An antibody approaching this site has to satisfy two kinds of chemistry at once. Acidic and basic side chains lie among nonpolar ones on a surface made largely of strands and loops, so covering the greasy groups risks taking water away from charges that then need new partners. The target is an Asp23/Gls24 family envelope stress response protein from Nocardiopsis, or possibly one domain of it, and the binder is an antibody Fv.

Target sequence: MNPSRGSSEADASRPDGGAGSADASTGAEEGHRRERTAREIADRVRGLSDVADLSAGAFRTITTFTPGDRIEGVAVREDDVAIGVVLRCGRPIPEVAAEIRALVAPMAPGRRVDVSVEDVVADVPDRA

Starting heavy-chain and light-chain variable domains: VH: EVQLVESGGGLIQPGGSLRLSCAASGFIFYIASFSWVRQAPGKGLEWVSVIDSEGNSLYADSVKGRFTISRDNSKNTLYLQMSSLRAEDTAVYYCARELKGRLIYWGQGTMVTVSS VL: DIQMTQSPFTLSASVGDRVTITCRASQSISNYLNWYQQKPGKAPKLLIYAASSLYSGVPSRFSGSESGTDFTLTISSLQPEDFATYYCQQTESNSPTFGQGTKVEIK

The two are predicted to dock like this:
């Protein structure tokens, strides 16, 4: 949830969009491929024991929009994949971020993987 | 224990300037995003500004060009520099820890009064 | 800007009552809606996020729901500590706006 930005309807990045003589139908297929990639990345990252949740960031830029839905915490762009996470307290942030980058890199070949740590939470959420 | 403590409020004349501070503790400051929210006496809440961990910021239209949100990660402190103050800026100013669009921790606020 | 219209402005109720507060968005905001509670002289505190998710430590008598652009906060059995002002907030846009508030007073 991104309180300070209006929903950015456009993810401005598209992998290889507009390359060569591709037509509009090629763009639609690439959009579906980005969507599937984003879902797979989200599922794999969410499965890591150090990851408590995904996060779209304060400006909700780490989002993949789909018809009727959105995948928060993963943005597959032309030149990069951005991943926003909330980590569990325990391990050094740089170590966990590096592991996330390594996990995701083979799922998005040719793209830089950027990990944004949005919060660190204690054990099971505190019942304050 | 998470704490956010605002300071720097006071009485100022229209056209004046004032800097608010928000000292934070009990969480990792440099990864956090923060907002300022204000509340005029007897009125509702109004969002003012947000800053993310990289220093990117957004502002409510009512304060654009007059207010600047900033942070000093070495001091675990959030700032709101206010200039060209107007009577309608009179309010209690809260700093709040933002996470996923939620204002999960709030300070107790500091009062700013803009009056002749 | 997305306008958030709360109703009622003031509500008188007794301990044990079921209380319902409504917030209407001027356009679709999906589930990007939070509810906050504020007692006099105190800062607000988060109750509900994502329209219906209960924040940590908030009593289960609080619940949220949505239908289109209408959002509802319900207190199933009002307790003495629930007399406060309640605000909704949309977070769909770059200018996250609050409703005007609903003051819940003792009858």
């Amino acid at each position: 949830m991104n309180p300070s930005r209006g929903s950015s309807e456009a993810d401005a990045s598209r992998p290889d969009g507009g390359a060569g003589s591709a037509d509009a139908s090629t763009g639609a297929e690439e959009g579906h491929r980005r969507e599937r990639t984003a879902r797979e990345i989200a599922d794999r990252v969410r499965g890591l024991s150090d990851v408590a949740d995904l996060s779209a960031g304060a400006f909700r830029t780490i989002t993949t929009f789909t018809p009727g839905d959105r995948i928060e915490g993963v943005a597959v762009r032309e030149d990069d994949v951005a991943i926003g996470v909330v980590l569990r307290c325990g391990r050094p942030i740089p170590e966990v971020a590096a592991e996330i980058r390594a996990l995701v890199a083979p799922m998005a070949p040719g793209r830089r993987v950027d990990v944004s740590v949005e919060d660190v939470v204690a054990d099971v959420p505190d019942r304050a | 224990e998470v704490q956010l403590v605002e300071s720097g409020g006071g009485l100022i004349q229209p056209g004046g300037s004032l800097r608010l501070s928000c000292a934070a503790s009990g969480f990792i400051f440099y990864i956090a995003s923060f907002s300022w929210v204000r509340q005029a006496p007897g009125k509702g809440l109004e969002w003012v500004s947000v800053i993310d961990s990289e220093g990117n910021s957004l502002y409510a239209d009512s304060v654009k060009g007059r207010f600047t949100i900033s942070r000093d990660n070495s001091k675990n402190t959030l700032y709101l520099q206010m200039s060209s103050l107007r009577a309608e800026d009179t309010a209690v100013y809260y700093c709040a820890r933002e996470l996923k669009g939620r204002l999960i921790y709030w300070g107790q606020g500091t009062m700013v009064t803009v009056s002749s | 800007d997305i306008q958030m219209t709360q109703s009622p402005f003031t509500l008188s109720a007794s301990v044990g009552d079921r209380v319902t507060i409504t917030c209407r968005a001027s356009q679709s905001i999906s589930n990007y809606l939070n509810w906050y509670q504020q007692k006099p002289g105190k800062a607000p505190k988060l109750l509900i996020y994502a329209a219906s998710s209960l924040y940590s430590g908030v009593p289960s008598r609080f619940s949220g729901s949505e239908s289109g652009t209408d959002f509802t906060l319900t207190i199933s059995s009002l307790q003495p500590e629930d007399f406060a002002t309640y605000y909704c907030q949309q977070t769909e846009s770059n200018s996250p706006t609050f409703g005007q508030g609903t003051k819940v007073e003792i009858k």

Residues are numbered sequentially along each chain, not by an antibody convention. Every structure and binding effect described here comes from computation, not measurement.

In the starting model, heavy-chain CDR-H1 lies against target Val117, Asp119 and Val120, while CDR-H2 gathers around target Phe59. In CDR-H3, heavy-chain Arg97 and Lys100 form salt bridges with target Asp119 and Asp53, respectively. Light-chain Tyr32 and Glu92 meet target Arg60 and Arg70. Each step mutates the parent sequence, meaning the best design so far, and is compared with it.

The binder bearing heavy-chain Val50 to Ile, Leu58 to Val and Gly101 to His is predicted to outperform the parent sequence by a wide margin. Positions 50 and 58 rest against target Phe59 both before and after. The conspicuous change is in CDR-H3, where Gly101 has no steady contact but His101 hydrogen-bonds to the backbone of target Gly57 and Ala58, lies against Ala58 and Arg60, and hydrogen-bonds to Arg60. The pose shifts, heavy-chain Lys100 settles against target Asp53 and Val86, and light-chain Thr91 gains a hydrogen bond to Arg60. The histidine is a plausible contributor, but this step cannot separate the three mutations. All are carried forward.

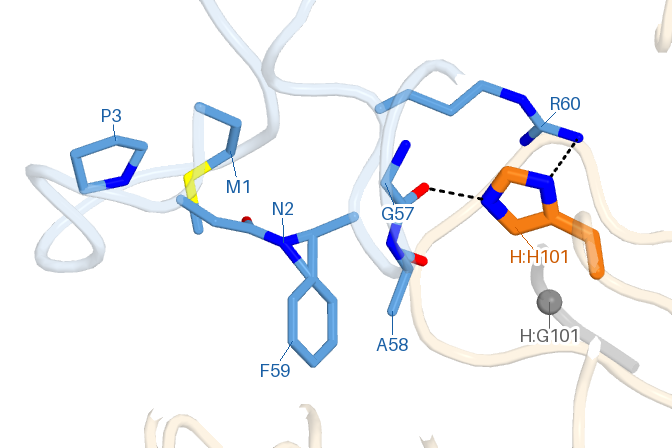
Heavy-chain Gly101 to His near target Gly57, Ala58, Phe59 and Arg60, with the old side chain in gray, the new one in orange and target residues in blue. These views use one predicted model apiece and draw its polar contacts as dashes; the text follows the consensus of the predictions, so the two can differ.

Applied to the parent sequence, heavy-chain His101 to Ser strongly disfavors predicted binding. Serine only grazes target Arg60 and makes none of the histidine's hydrogen bonds. The pose moves, and the contacts just gained by heavy-chain Lys100 and light-chain Thr91 disappear. A small polar group apparently cannot span this loop, so His101 stays.

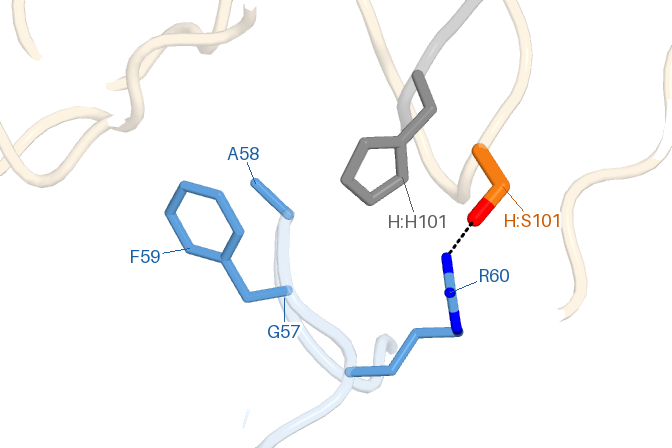
Heavy-chain His101 to Ser beside target Gly57, Ala58, Phe59 and Arg60.

Provided heavy-chain His101 to Leu is present, the binder's hold on the target is expected to loosen greatly. Leucine lies against target Arg60, but its side chain cannot hydrogen-bond. In the shifted pose, heavy-chain Glu98 reaches target Ala58, while light-chain Thr91 loses a hydrogen bond to Arg60. Read alongside serine, this suggests that the position needs size and polarity together, as histidine provides.

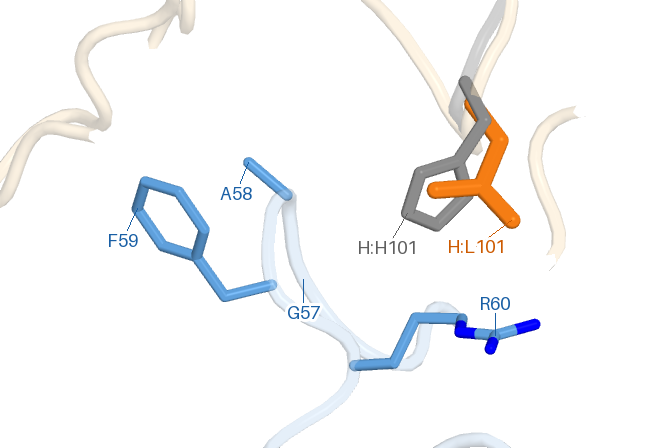
Heavy-chain His101 to Leu next to the target loop from Gly57 to Arg60.

For the binder carrying light-chain Tyr32 to Trp, the modelled association is heavily disfavored relative to the parent sequence. This CDR-L1 tyrosine lies against target Arg60, Arg70 and Glu72 and hydrogen-bonds to Glu72. Tryptophan still touches Arg70 and Glu72, but loses Arg60 and the hydrogen bond as the pose shifts. The larger ring probably fits these charged residues less well, and the tyrosine is retained.

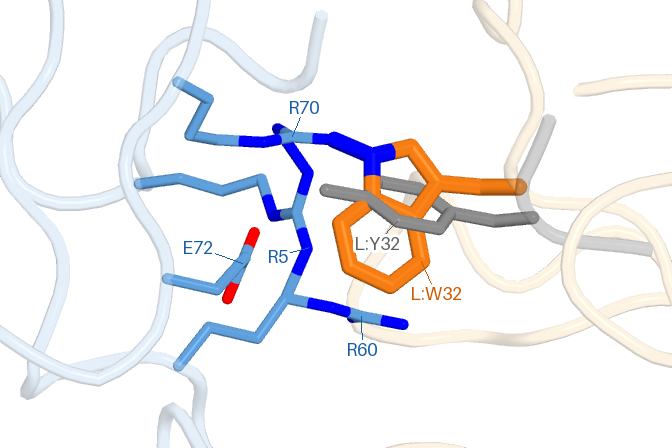
Light-chain Tyr32 to Trp among target Arg60, Arg70 and Glu72.

Heavy-chain Val58 to Glu, within CDR-H2, is predicted to favor binding to the target. Both side chains rest on target Phe59, which glutamate can do through its methylene groups while leaving its charge available to water. Elsewhere, heavy-chain Arg97 gains a hydrogen bond to the backbone of target Val120. The local contacts do not clearly explain the improvement, but Glu58 joins the parent sequence.

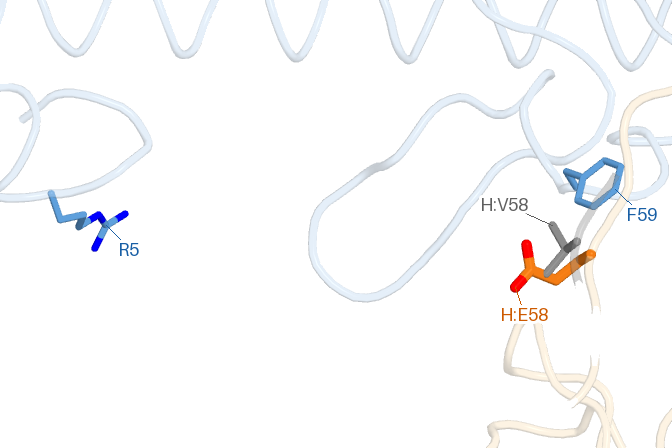
Heavy-chain Val58 to Glu with target Phe59 and Arg5.

The binder bearing heavy-chain Tyr30 to Thr, Ser33 to Tyr and Glu58 to Asp is computed to underperform the parent sequence. Position 30 gives up a marginal contact with target Ile93, while Tyr33 makes fuller contact with target Ala58 than serine does. Aspartate, a methylene shorter than glutamate, hardly reaches target Phe59, and light-chain Tyr32 leaves Arg60. Poorer coverage of Phe59 may contribute, although no mutation is tested alone. None is kept.

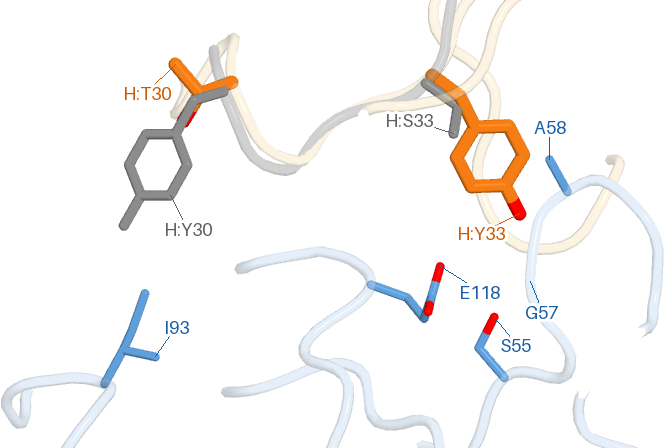
Heavy-chain Ser33 to Tyr and Tyr30 to Thr, with target Ser55, Gly57, Ala58, Ile93 and Glu118.

Applied to the parent sequence, heavy-chain His101 to Pro is predicted to disfavor binding severely. The model yields no reliable arrangement of the complex, so there are no new contacts to read. Proline lacks the imidazole that engages target Ala58 and Arg60, and it may also distort CDR-H3 by constraining the backbone. Histidine remains.

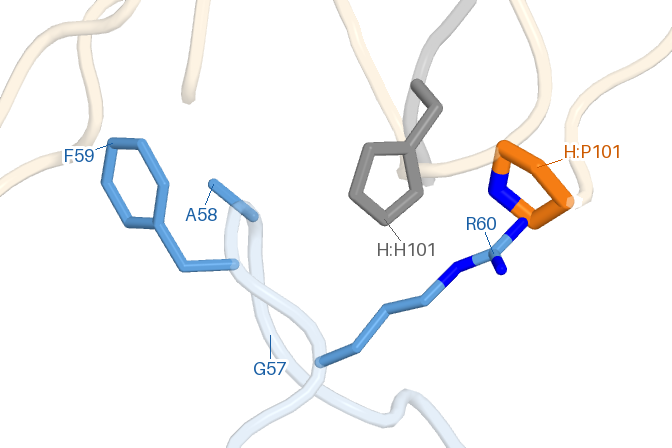
Heavy-chain His101 to Pro, shown with target Gly57, Ala58, Phe59 and Arg60.

With heavy-chain Ile28 to Leu, Asp52 to Leu and Arg102 to Tyr present, the predicted hold on the target loosens sharply. In the parent sequence, Ile28 touches target Val120, Asp52 touches target Phe59, and Arg102 has no steady partner. The mutant cannot be placed on the target with confidence, so contacts cannot tell us which mutation is responsible. All three are dropped.

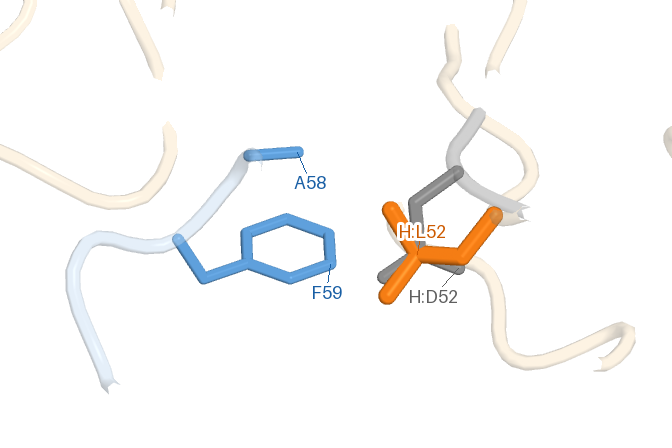
Heavy-chain Asp52 to Leu near target Ala58 and Phe59.

For the binder carrying heavy-chain Ile31 to Tyr, the computed association is favored over the parent sequence. Isoleucine in this CDR-H1 position covers target Val117, Asp119 and Val120. Tyrosine keeps those contacts and extends to Ile93, on a target helix. Its longer, flat side chain probably covers more of this largely nonpolar patch, and Tyr31 is carried forward.

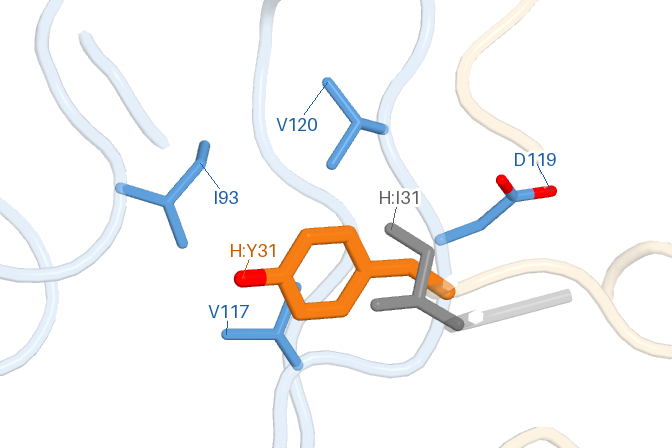
Heavy-chain Ile31 to Tyr against target Ile93, Val117, Asp119 and Val120.

Light-chain Tyr49 to Phe, within the framework, has a roughly neutral influence on predicted binding. The tyrosine touches and hydrogen-bonds to target Asp126, whereas phenylalanine has no steady contact. That interaction seems to be worth little, perhaps because water serves an aspartate on a loop near the chain's end just as well. With no gain, the parent sequence keeps Tyr49.

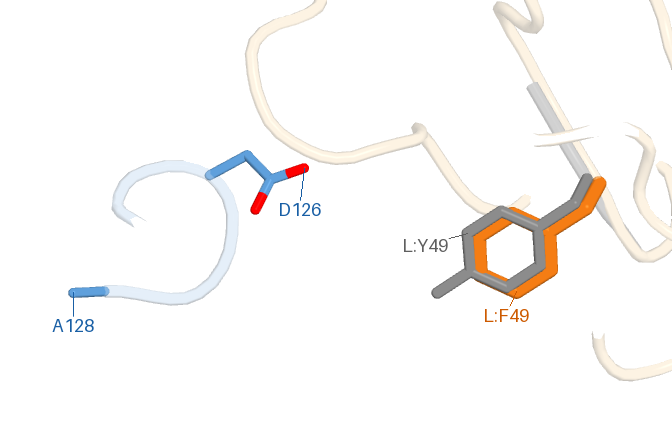
Light-chain Tyr49 to Phe beside target Asp126 and Ala128.

The binder bearing heavy-chain Tyr31 to Gln, heavy-chain Leu99 to Tyr and light-chain Tyr49 to Asp is predicted to fall far short of the parent sequence. Gln31 touches the same target residues as tyrosine, though an amide is a less natural partner for valine and isoleucine. Tyr99 keeps target Val86 but trades Asp119 for Val121 and Pro125, and Asp49 loses target Asp126. Light-chain Tyr55 picks up Pro125 and Asp126, while light-chain Glu92 loses its backbone hydrogen bond to target Arg60. New contacts evidently need not mean a better design, and the set is discarded with no single cause identified.

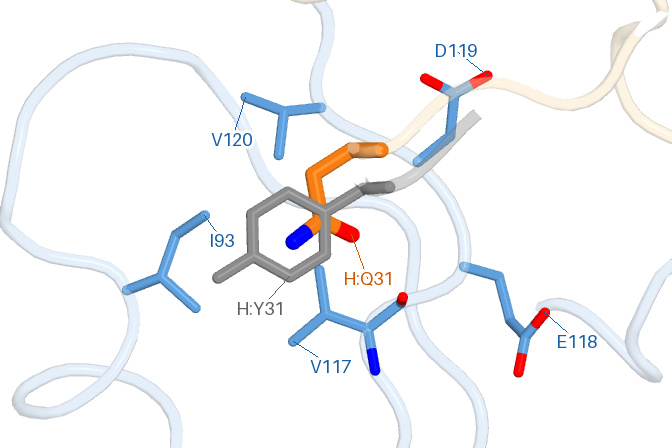
Heavy-chain Tyr31 to Gln with target Ile93 and Val117 through Val120.

Applied to the parent sequence, heavy-chain Asp52 to Ser is about binding-neutral in the model. Aspartate rests on target Phe59, while serine only brushes Ala58 and Phe59. Heavy-chain Glu54 gains a hydrogen bond to target Ser116 but also comes close to the like charge of Glu118. These effects may offset one another, and Asp52 is left in place.

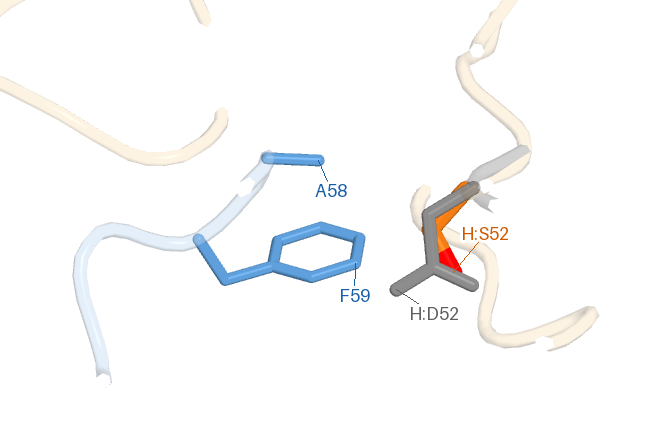
Heavy-chain Asp52 to Ser alongside target Ala58 and Phe59.

Provided heavy-chain Tyr31 to Ile, heavy-chain Asn56 to Ile and light-chain Tyr32 to Met are present, the binder's hold is expected to slacken greatly. Ile31 misses target Ile93 and Val117, while position 56 stays on target Phe59. Met32 retains target Arg60 but gives up Arg70 and Glu72, including the hydrogen bond. Earlier single mutations favor tyrosine at both 31 and 32, so losing the two rings plausibly contributes. The parent sequence stands.

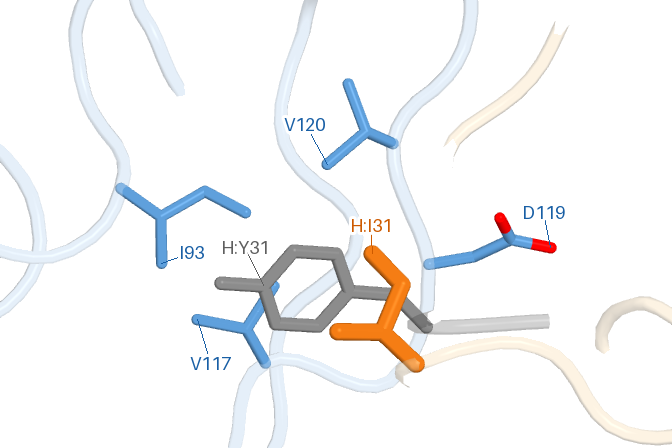
Heavy-chain Tyr31 to Ile facing target Ile93, Val117, Asp119 and Val120.

For the binder carrying heavy-chain Tyr31 to Trp, Ser53 to Met and Leu99 to Ile, the predicted association is strongly disfavored relative to the parent sequence. Tryptophan preserves the tyrosine's partners, and position 53 exchanges a faint contact with target Val117 for packing against Glu118. Ile99, branched nearer the backbone than leucine, loses target Val86 and only skims Asp119 and Val121. A looser CDR-H3 fit is one possible cause, so this step is no verdict on tryptophan alone. The mutations are not adopted.

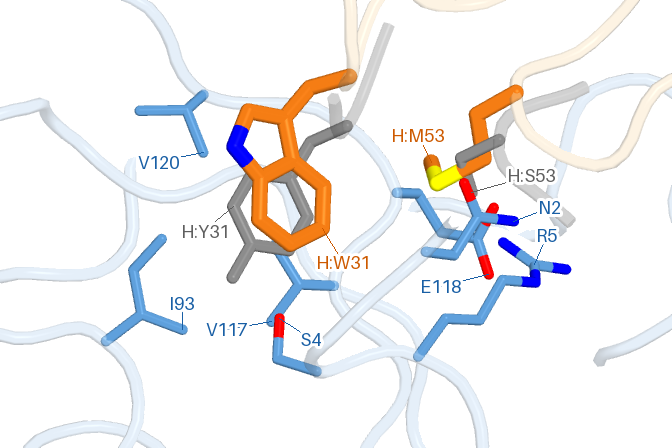
Heavy-chain Tyr31 to Trp and Ser53 to Met, with target residues including Ile93, Val117, Glu118 and Val120.

Heavy-chain Tyr31 to Pro, light-chain Tyr32 to Phe and light-chain Thr91 to Ile, all within the binding loops, are together predicted to disfavor binding. Pro31 keeps target Asp119 and Val120 and adds Glu118, but loses Ile93 and Val117. Phe32 lacks the hydroxyl to hydrogen-bond with target Glu72 and leaves Arg60, while Ile91 keeps only its backbone hydrogen bond to Arg60. Heavy-chain Leu99 gains target Val121, but heavy-chain Glu58 leaves Phe59 and His101 loses its hydrogen bond to Arg60. Thinner polar contact around Arg60 may explain part of the decline, and the set is rejected.

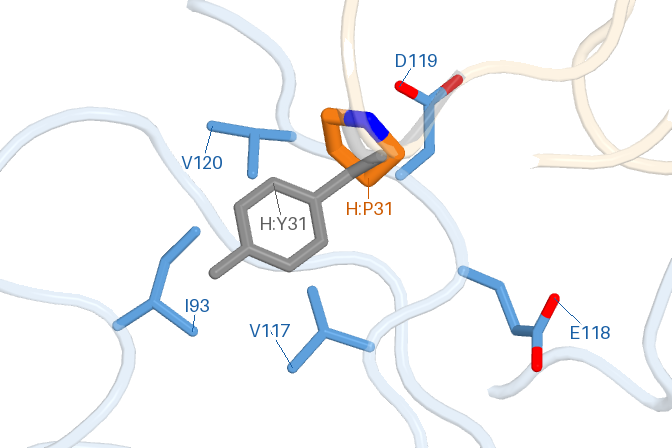
Heavy-chain Tyr31 to Pro near target Ile93, Val117, Glu118, Asp119 and Val120.

The binder bearing heavy-chain Arg97 to Asp is predicted to underperform the parent sequence. Arginine forms a salt bridge with target Asp119 and a hydrogen bond to the Val120 backbone. Aspartate loses both and puts a negative charge near Asp119, likely turning attraction into repulsion. Arg97 stays.

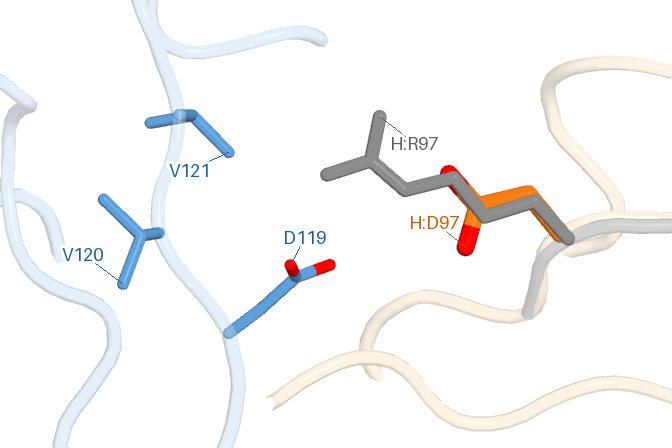
Heavy-chain Arg97 to Asp by target Asp119, Val120 and Val121.

The best design overall carries heavy-chain Ile31 to Tyr, Val50 to Ile, Leu58 to Glu and Gly101 to His, with the light chain unchanged. Its interface is modelled with confidence, and its predicted binding is far better than that of the starting design.

Final sequences: VH: EVQLVESGGGLIQPGGSLRLSCAASGFIFYYASFSWVRQAPGKGLEWVSIIDSEGNSEYADSVKGRFTISRDNSKNTLYLQMSSLRAEDTAVYYCARELKHRLIYWGQGTMVTVSS VL: DIQMTQSPFTLSASVGDRVTITCRASQSISNYLNWYQQKPGKAPKLLIYAASSLYSGVPSRFSGSESGTDFTLTISSLQPEDFATYYCQQTESNSPTFGQGTKVEIK

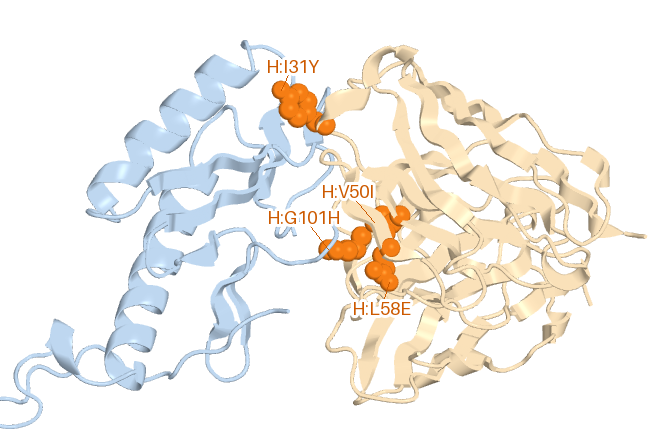
The whole final complex, with the target in pale blue, the binder in pale orange and the side chains that differ from the start as orange spheres.

Against this target, the predictions favor a binder that both covers and hydrogen-bonds to the loop from Gly57 to Arg60. Histidine at heavy-chain 101 does this, whereas serine, leucine and proline fare far worse. They favor tyrosine at light-chain 32, against target Arg60, Arg70 and Glu72, and tyrosine at heavy-chain 31, reaching from the Val117 to Val120 stretch across to Ile93. Target Asp119 is best met by a positive charge at heavy-chain 97, and the favored design also retains heavy-chain Lys100 opposite Asp53.

Around target Phe59, the models prefer glutamate to valine at heavy-chain 58 and tolerate serine at heavy-chain 52. The hydrogen bond from light-chain 49 to target Asp126 appears dispensable. Leucine at heavy-chain 99 and threonine at light-chain 91 are sensible to keep, though their replacements appear only in combinations. The predictions argue against an acid facing Asp119, tryptophan at light-chain 32, and mutations that strip away the hydrogen bonds around Arg60.